User: An exposed tryptophan sits on a helical face of this bacterial VRR-NUC domain-containing protein. How does the nanobody meet it?

Target: MNRRNEEHRLQVALFKWAKYASARHPGLKLMFAIPNGGARDAITGAMLKAEGVKAGVPDIFLPLSAGGFHGLFIELKTARGHPTPEQREWLMRLRHRGYATVLCRGLDEALDTITRYLGGQLSPENTGYDRNFNNQ

Starting nanobody: QVQLVESGGGLVQAGGSLRLSCAASGSISSFLWIGWYRQAPGKQRELVAAIVGKDNIFYADSVKGRFTLSRDNAKNTVYLQMNSLKPEDTAVYYCNVEKDGDYWGQGTQVTVSS

Co-folded model of the target and the binder:
């Protein structure tokens, strides 16, 4: 399975889970996927860019305040996937603006991140931000 | 392609127990979604329980506390232990997995008599 198809399946499974989990966490109904690129012809790509689509923006946004953050952005990756420089910059800039930003490798990390966020238990020490973006 | 074989259905009295099994043709440790659904005549298929990723288990409110979903990765088999069965649990139960596609078993009938 190629990396793009694997990431697609992860994101599909995540939103399938969110559908059922929203019975206990209604705010999950507000979670949505952000268009941020993909393989397209030059005309389609130019139209999306003109409409404000930006490469490197995280894949998923949960627009609910919790734990002192304005909302949660998730960059979703396979277990071996790495963020691009643009993706890293977006995560850092959004964090500086008061959003929780997390790179999640695989479905289990994404589920844990969302669950902890909704409980107000996500903090700079616990988000993985220091591990993902610091030298140590 | 994943092939799924369900077993363990049957007729049981209310208050009784059944264990459904779903044997997969390959490793289940990498599945993103492993679920049991049920469909009663004239009703839409509904989720009963699912393992999402490795450790996240979801139960429908109607079965929570009575049904237990588990898996045996060594046997590539998923189990639904159904206790305290009620007539309203009567349905065809389907195993469903998600990996590189969406796969379904053929279903097994569970009938709970009064």
């Amino acid at each position: 399975m190629n990396r793009r198809n694997e990431e697609h399946r992860l994101q599909v499974a995540l939103f399938k889970w969110a559908k059922y989990a929203s019975a206990r966490h209604p705010g999950l109904k507000l979670m949505f996927a952000i268009p941020n690129g993909g393989a397209r012809d030059a005309i389609t790509g130019a139209m999306l860019k003109a409409e404000g689509v930006k490469a490197g923006v995280p894949d998923i946004f949960l627009p609910l305040s919790a734990g002192g953050f304005h909302g949660l952005f998730i960059e979703l990756k396979t277990a071996r996937g790495h963020p691009t420089p643009e993706q890293r910059e977006w995560l850092m800039r959004l964090r500086h603006r008061g959003y929780a930003t997390v790179l999640c490798r695989g479905l289990d990390e994404a589920l844990d991140t969302i669950t902890r966020y909704l409980g107000g238990q996500l903090s700079p020490e616990n988000t993985g931000y220091d591990r993902n973006f610091n030298n140590q | 392609q994943v092939q799924l074989v369900e077993s363990g259905g049957g007729l049981v009295q209310a208050g009784g127990s059944l264990r459904l099994s779903c044997a997969a043709s390959g490793s289940i440790s990498s599945f993103l979604w492993i679920g049991w659904y049920r469909q009663a005549p004239g009703k839409q298929r509904e989720l009963v329980a699912a393992i999402v990723g490795k450790d996240n288990i979801f139960y429908a409110d109607s079965v929570k506390g009575r049904f237990t979903l588990s898996r045996d990765n060594a046997k590539n088999t998923v189990y639904l232990q159904m206790n305290s069965l009620k007539p309203e649990d009567t349905a065809v139960y389907y195993c469903n997995v998600e990996k590189d596609g969406d796969y379904w078993g053929q279903g097994t009938q569970v009938t709970v008599s009064s």

Model: Numbering each chain sequentially, that is target W17, contacted by binder W33 and V52. Nearby on the target are Y20, hydrophobic L10, A13, L107 and L111, and charged R9, K16 and D108. Every structure and binding outcome here comes from computation, not measurement.

User: Does binding get better or worse with L32V+G53T+D100E?

Model: Much worse, the predictions say. Binder L32, in CDR1, rests against target R9, L10, A13 and L107, while G53 skims L107 and D108, and D100 meets M1. The mutant cannot be placed reliably, so its contacts offer no explanation.

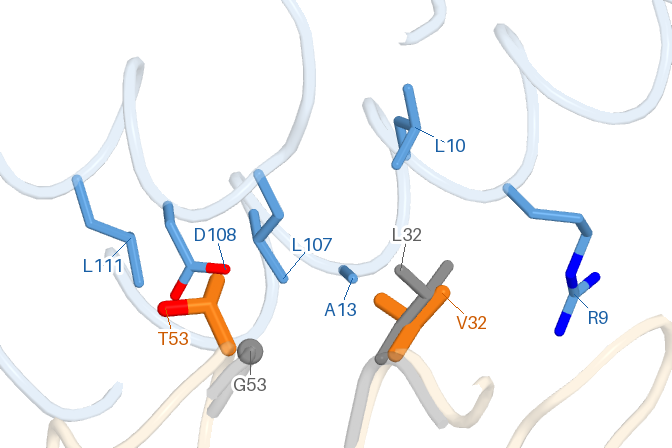
L32V and G53T overlaid on the earlier pose near target L10, A13, L107 and D108, with old side chains gray, new ones orange and target residues blue. Only one of the repeated predictions is pictured each time, with dashes for its possible hydrogen bonds; the text follows the consensus of the predictions, so the two can differ.

User: Does V52I+G53S+K54R bind more tightly than the working design?

Model: No, predicted binding is far weaker. In CDR2, binder V52 lies against target W17 and L111, and the K54 backbone hydrogen-bonds to D108. All three side chains grow, which might crowd the loop, but no dependable pose emerges to show it.

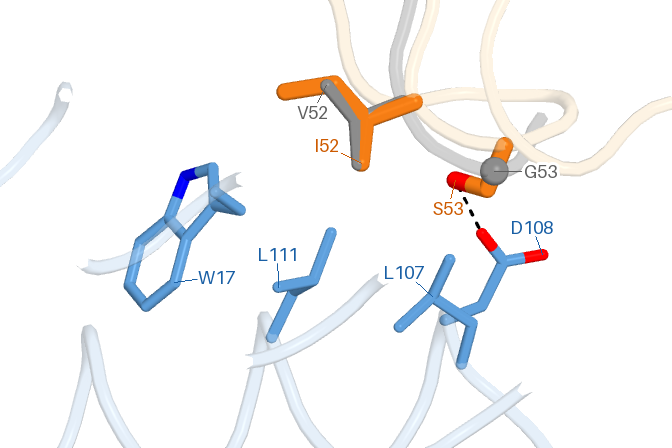
V52I and G53S beside target W17, L107, D108 and L111.

User: Could W33F+D55G+K99Y boost affinity?

Model: No, it is expected to stay level. Binder F33 keeps the tryptophan's contacts with target K16 and Y20 but loses W17, while framework Y37 gains a hydrogen bond to Y20. Binder positions 55 and 99 remain marginal, near target D108 and R9. The starting sequence remains the working design.

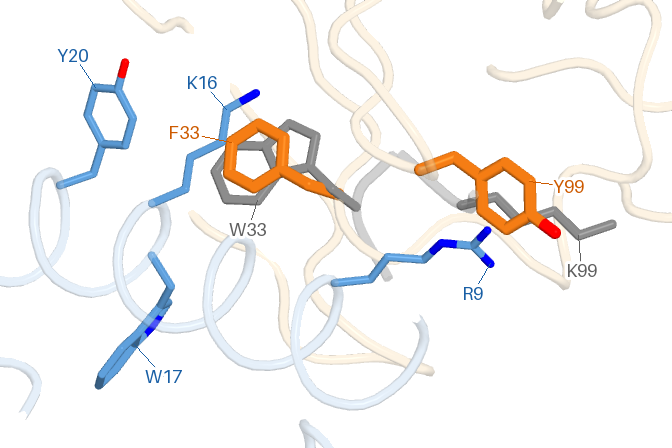
W33F and K99Y with target R9, K16, W17 and Y20.

User: Is W33F+F58I better or worse?

Model: Better, as modelled, and it becomes the working design. Binder F33 now leans only on target K16, and I58 takes over the phenylalanine's contact with Y20. Smaller hydrophobic side chains may fit more easily around the target's bulky aromatics, though neither substitution is tested alone.

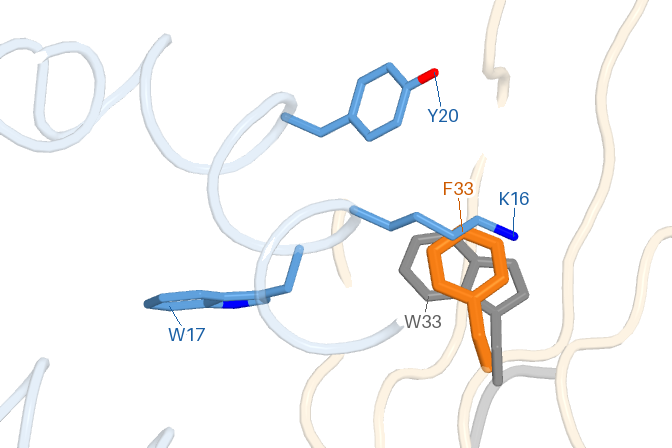
W33F next to target K16, W17 and Y20.

User: Does K99L tighten binding?

Model: No, computed binding is essentially unchanged, so K99 stays. Lysine and leucine at this CDR3 position both just graze target R9, and binder E98 trades a salt bridge with R9 for one with K16. Removing so peripheral a charge seems to matter little.

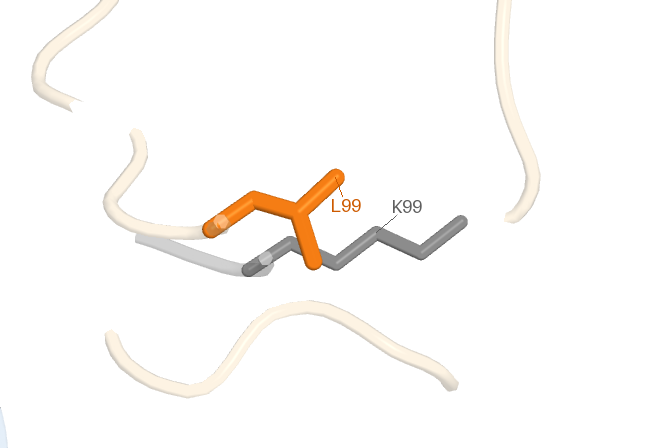
K99L, with no target residue near enough to draw.

User: Could L32I+V52P strengthen it?

Model: No, it is predicted to reduce binding. Binder I32 keeps target R9, L10 and L107 but loses A13. P52 still meets W17 and L111, yet binder N56 loses both its hydrogen bond to W17 and its contact with L111. Isoleucine's earlier branching or proline's rigid backbone could be responsible.

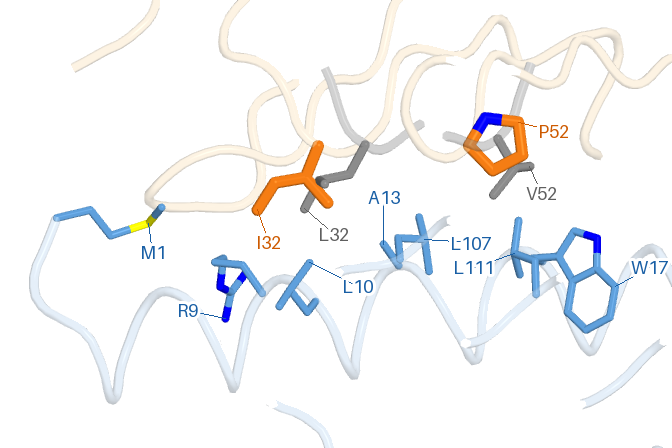
L32I and V52P among target R9, L10, A13, W17, L107 and L111.

User: Which way does I57T move binding?

Model: It is expected to improve, and T57 joins the working design. Neither isoleucine nor threonine holds a lasting contact with the target, but neighboring binder I58 now reaches target W17. The effect is presumably indirect, perhaps a small shift in CDR2.

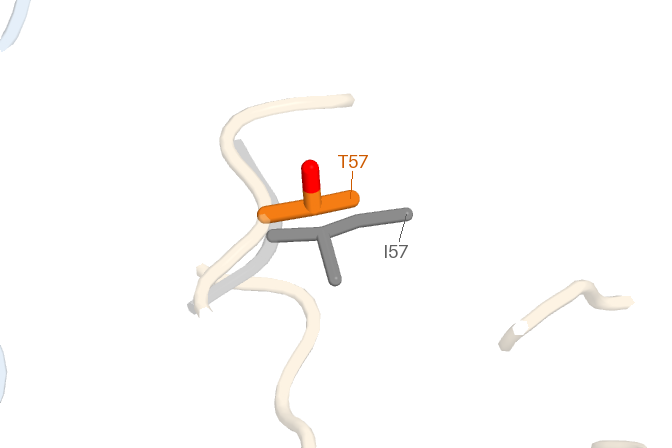
I57T, with no target residue within drawing range.

User: Does L32Y+N56I+D100E bind more tightly?

Model: No, modelled binding is far weaker. Binder Y32 hydrogen-bonds to target E6 but gives up A13, and I56 keeps L111 but cannot make asparagine's hydrogen bond to W17. The E100 backbone bonds to target N5, while binder Y37 loses its bond to Y20 and V52 leaves L111. The new polar contacts apparently fail to offset a disturbed fit.

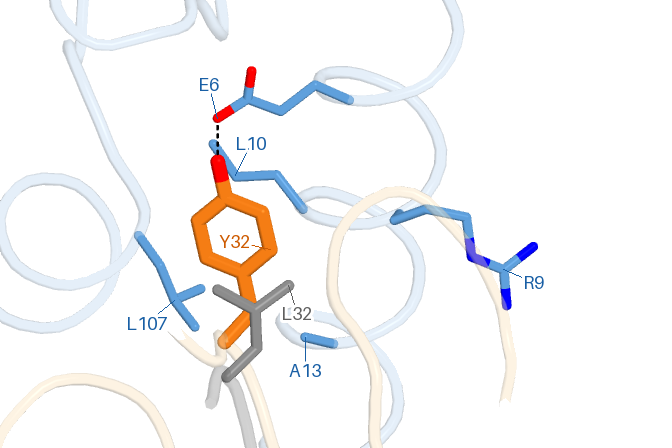
L32Y beside target E6, R9, L10, A13 and L107.

User: Could L32R alone boost affinity?

Model: No, predicted affinity drops sharply. Binder R32 touches target R9, L10, A13 and L107 just as leucine does, so the list of partners explains little. Chemistry suggests a reason: arginine brings a positive charge into a largely hydrophobic patch beside the positive R9.

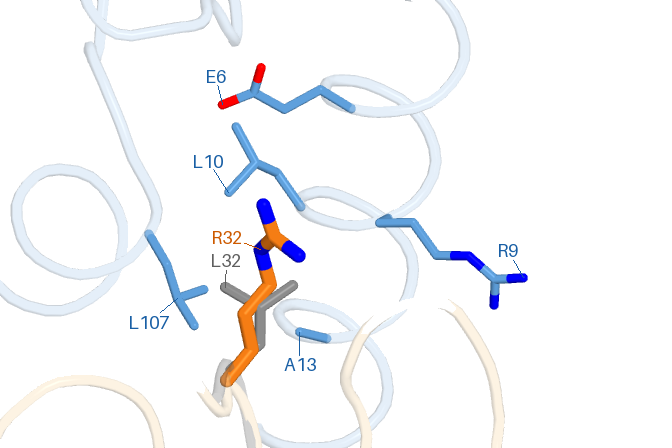
L32R with target E6, R9, L10, A13 and L107.

User: Does L32R+G53K+I58L make things better or worse?

Model: Much worse, most likely. The substitutions alter the binder residues facing target L10 and L107, D108, and W17 and Y20, and the model finds no trustworthy arrangement. L32R is damaging alone, so this says little about the other two.

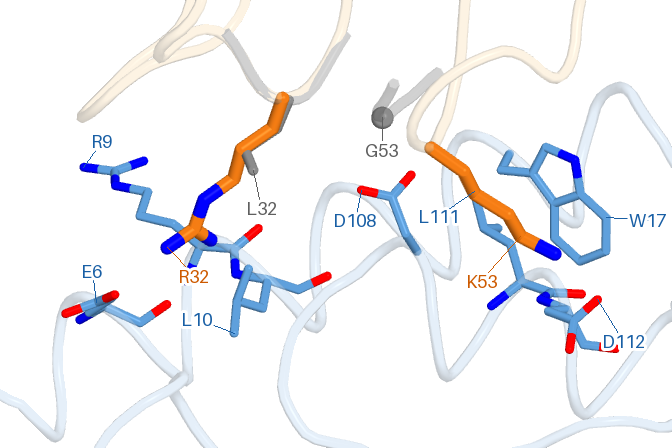
L32R and G53K overlaid on the earlier pose near target R9, L10, D108 and L111.

User: Is L32G+F33V a tighter binder?

Model: No, it is predicted to be far weaker, with an uncertain pose. Glycine removes the binder side chain that covers target L10, A13 and L107, and valine shortens the one against K16. CDR1 plausibly has too little hydrophobic surface left.

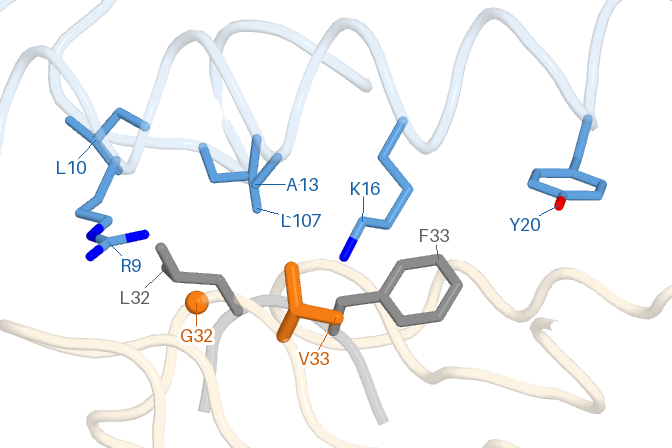
L32G and F33V near target R9, L10, A13, K16, Y20 and L107.

User: Could F33T+N56D+D100S improve binding?

Model: No, computed binding falls steeply. Binder T33 only brushes target A13 and K16. D56 keeps the hydrogen bond to W17 and adds a salt bridge with R24, and the S100 backbone bonds to N5 and R9. However, binder positions 52 and 56 both lose target L111, and Y37 switches from Y20 to K16. Lost hydrophobic contact may outweigh the polar gains.

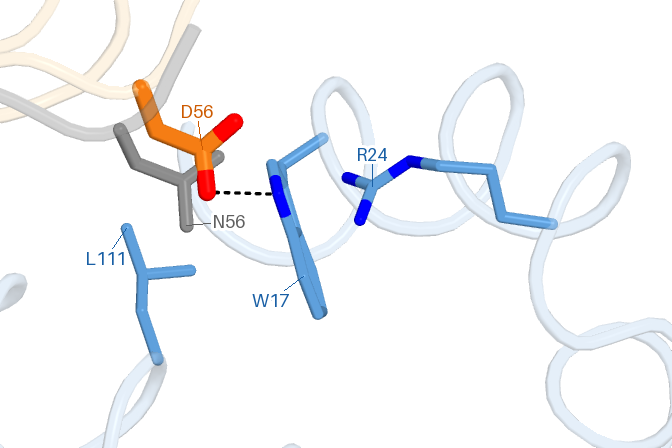
N56D with target W17, R24 and L111.

User: Does binding get better or worse with K54R+E98L+K99Y?

Model: Better, according to the predictions, and all three enter the working design. Binder E98 only skims target V12 and K16, whereas L98 settles onto V12 and A13, a nonpolar surface suited to leucine. Y99 lies against R9, where lysine hardly reaches. R54 keeps the backbone hydrogen bond to D108, although binder D55 now sits near that like charge. Closer CDR3 packing is a plausible cause, but no substitution is isolated.

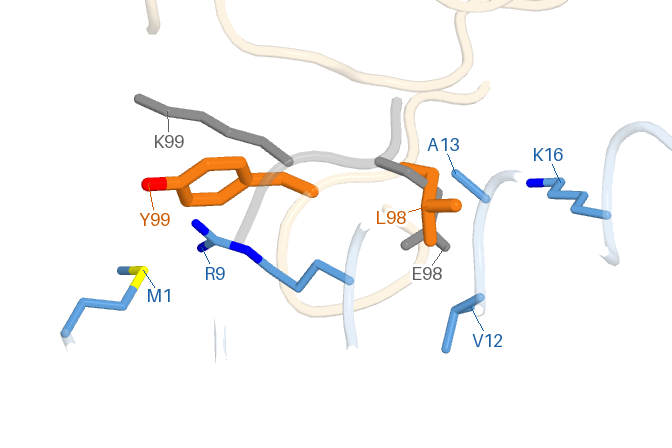
E98L and K99Y beside target R9, V12, A13 and K16.

User: Does G53K by itself bind more tightly?

Model: No, expected binding is far weaker. Binder K53 presses against target L107 and D108, which glycine just skims, yet forms no salt bridge. There may be too little room, or the loop may need glycine's backbone freedom. Either reading fits the poor predictions for the mutants carrying serine or threonine here.

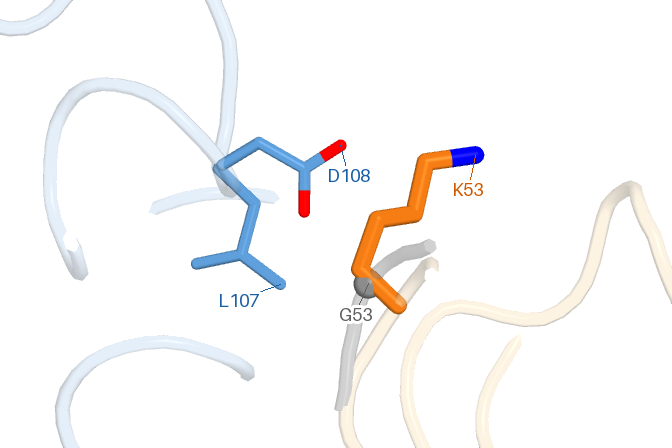
G53K against target L107 and D108.

User: Could N56Y+Y99E raise affinity?

Model: No, modelled affinity stays level, so neither is kept. Binder Y56 replaces the hydrogen bond to target W17 with ring contact and retains L111. E99 swaps contact along R9 for a salt bridge, and binder D55 no longer sits close to D108. These may be even trades, or opposing effects that cancel.

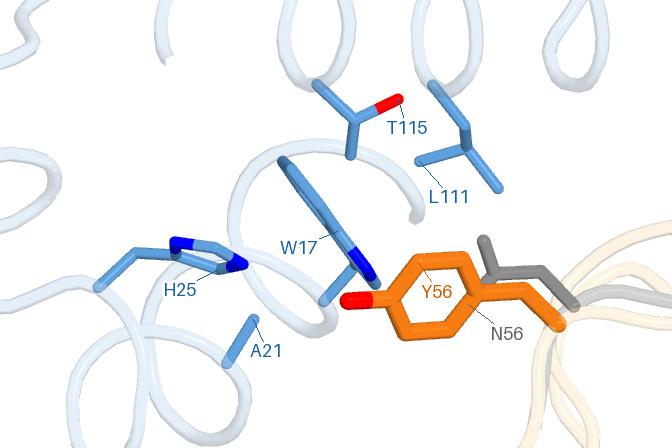
N56Y among target W17, A21, H25, L111 and T115.

User: Which design is best overall?

Model: The one carrying W33F+K54R+I57T+F58I+E98L+K99Y, predicted to bind far better than the start, with a confidently modelled interface.

Final nanobody: QVQLVESGGGLVQAGGSLRLSCAASGSISSFLFIGWYRQAPGKQRELVAAIVGRDNTIYADSVKGRFTLSRDNAKNTVYLQMNSLKPEDTAVYYCNVLYDGDYWGQGTQVTVSS

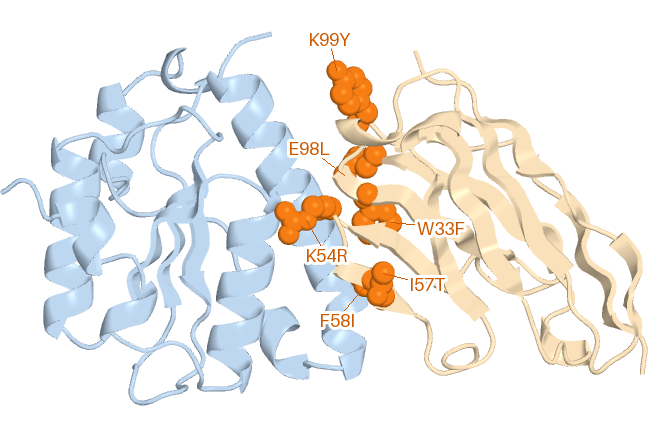
The whole final complex, with the target pale blue, the binder pale orange and side chains that differ from the start as orange spheres.

User: What does this target want from a binder?

Model: The predictions favor well-fitted hydrophobic side chains along its helices. Binder L32 covers target L10, A13 and L107, and every mutant replacing it fares worse, though only arginine is tested alone. Binder F33 meets K16 and Y20, V52 and I58 flank W17, and L98 covers V12 and A13. Framework Y37 and L47 also contact Y20, and threonine is preferred to isoleucine at binder position 57.

Polar contacts complete the modelled interface: binder N56 to target W17, the R54 backbone to D108, and N96 and D102 to K16. Binder position 99, beside R9, appears tolerant.

The predictions argue against charge at binder position 32 and replacing G53, and less directly against small side chains at 33 or trading away contact with target L111 for extra polar bonds.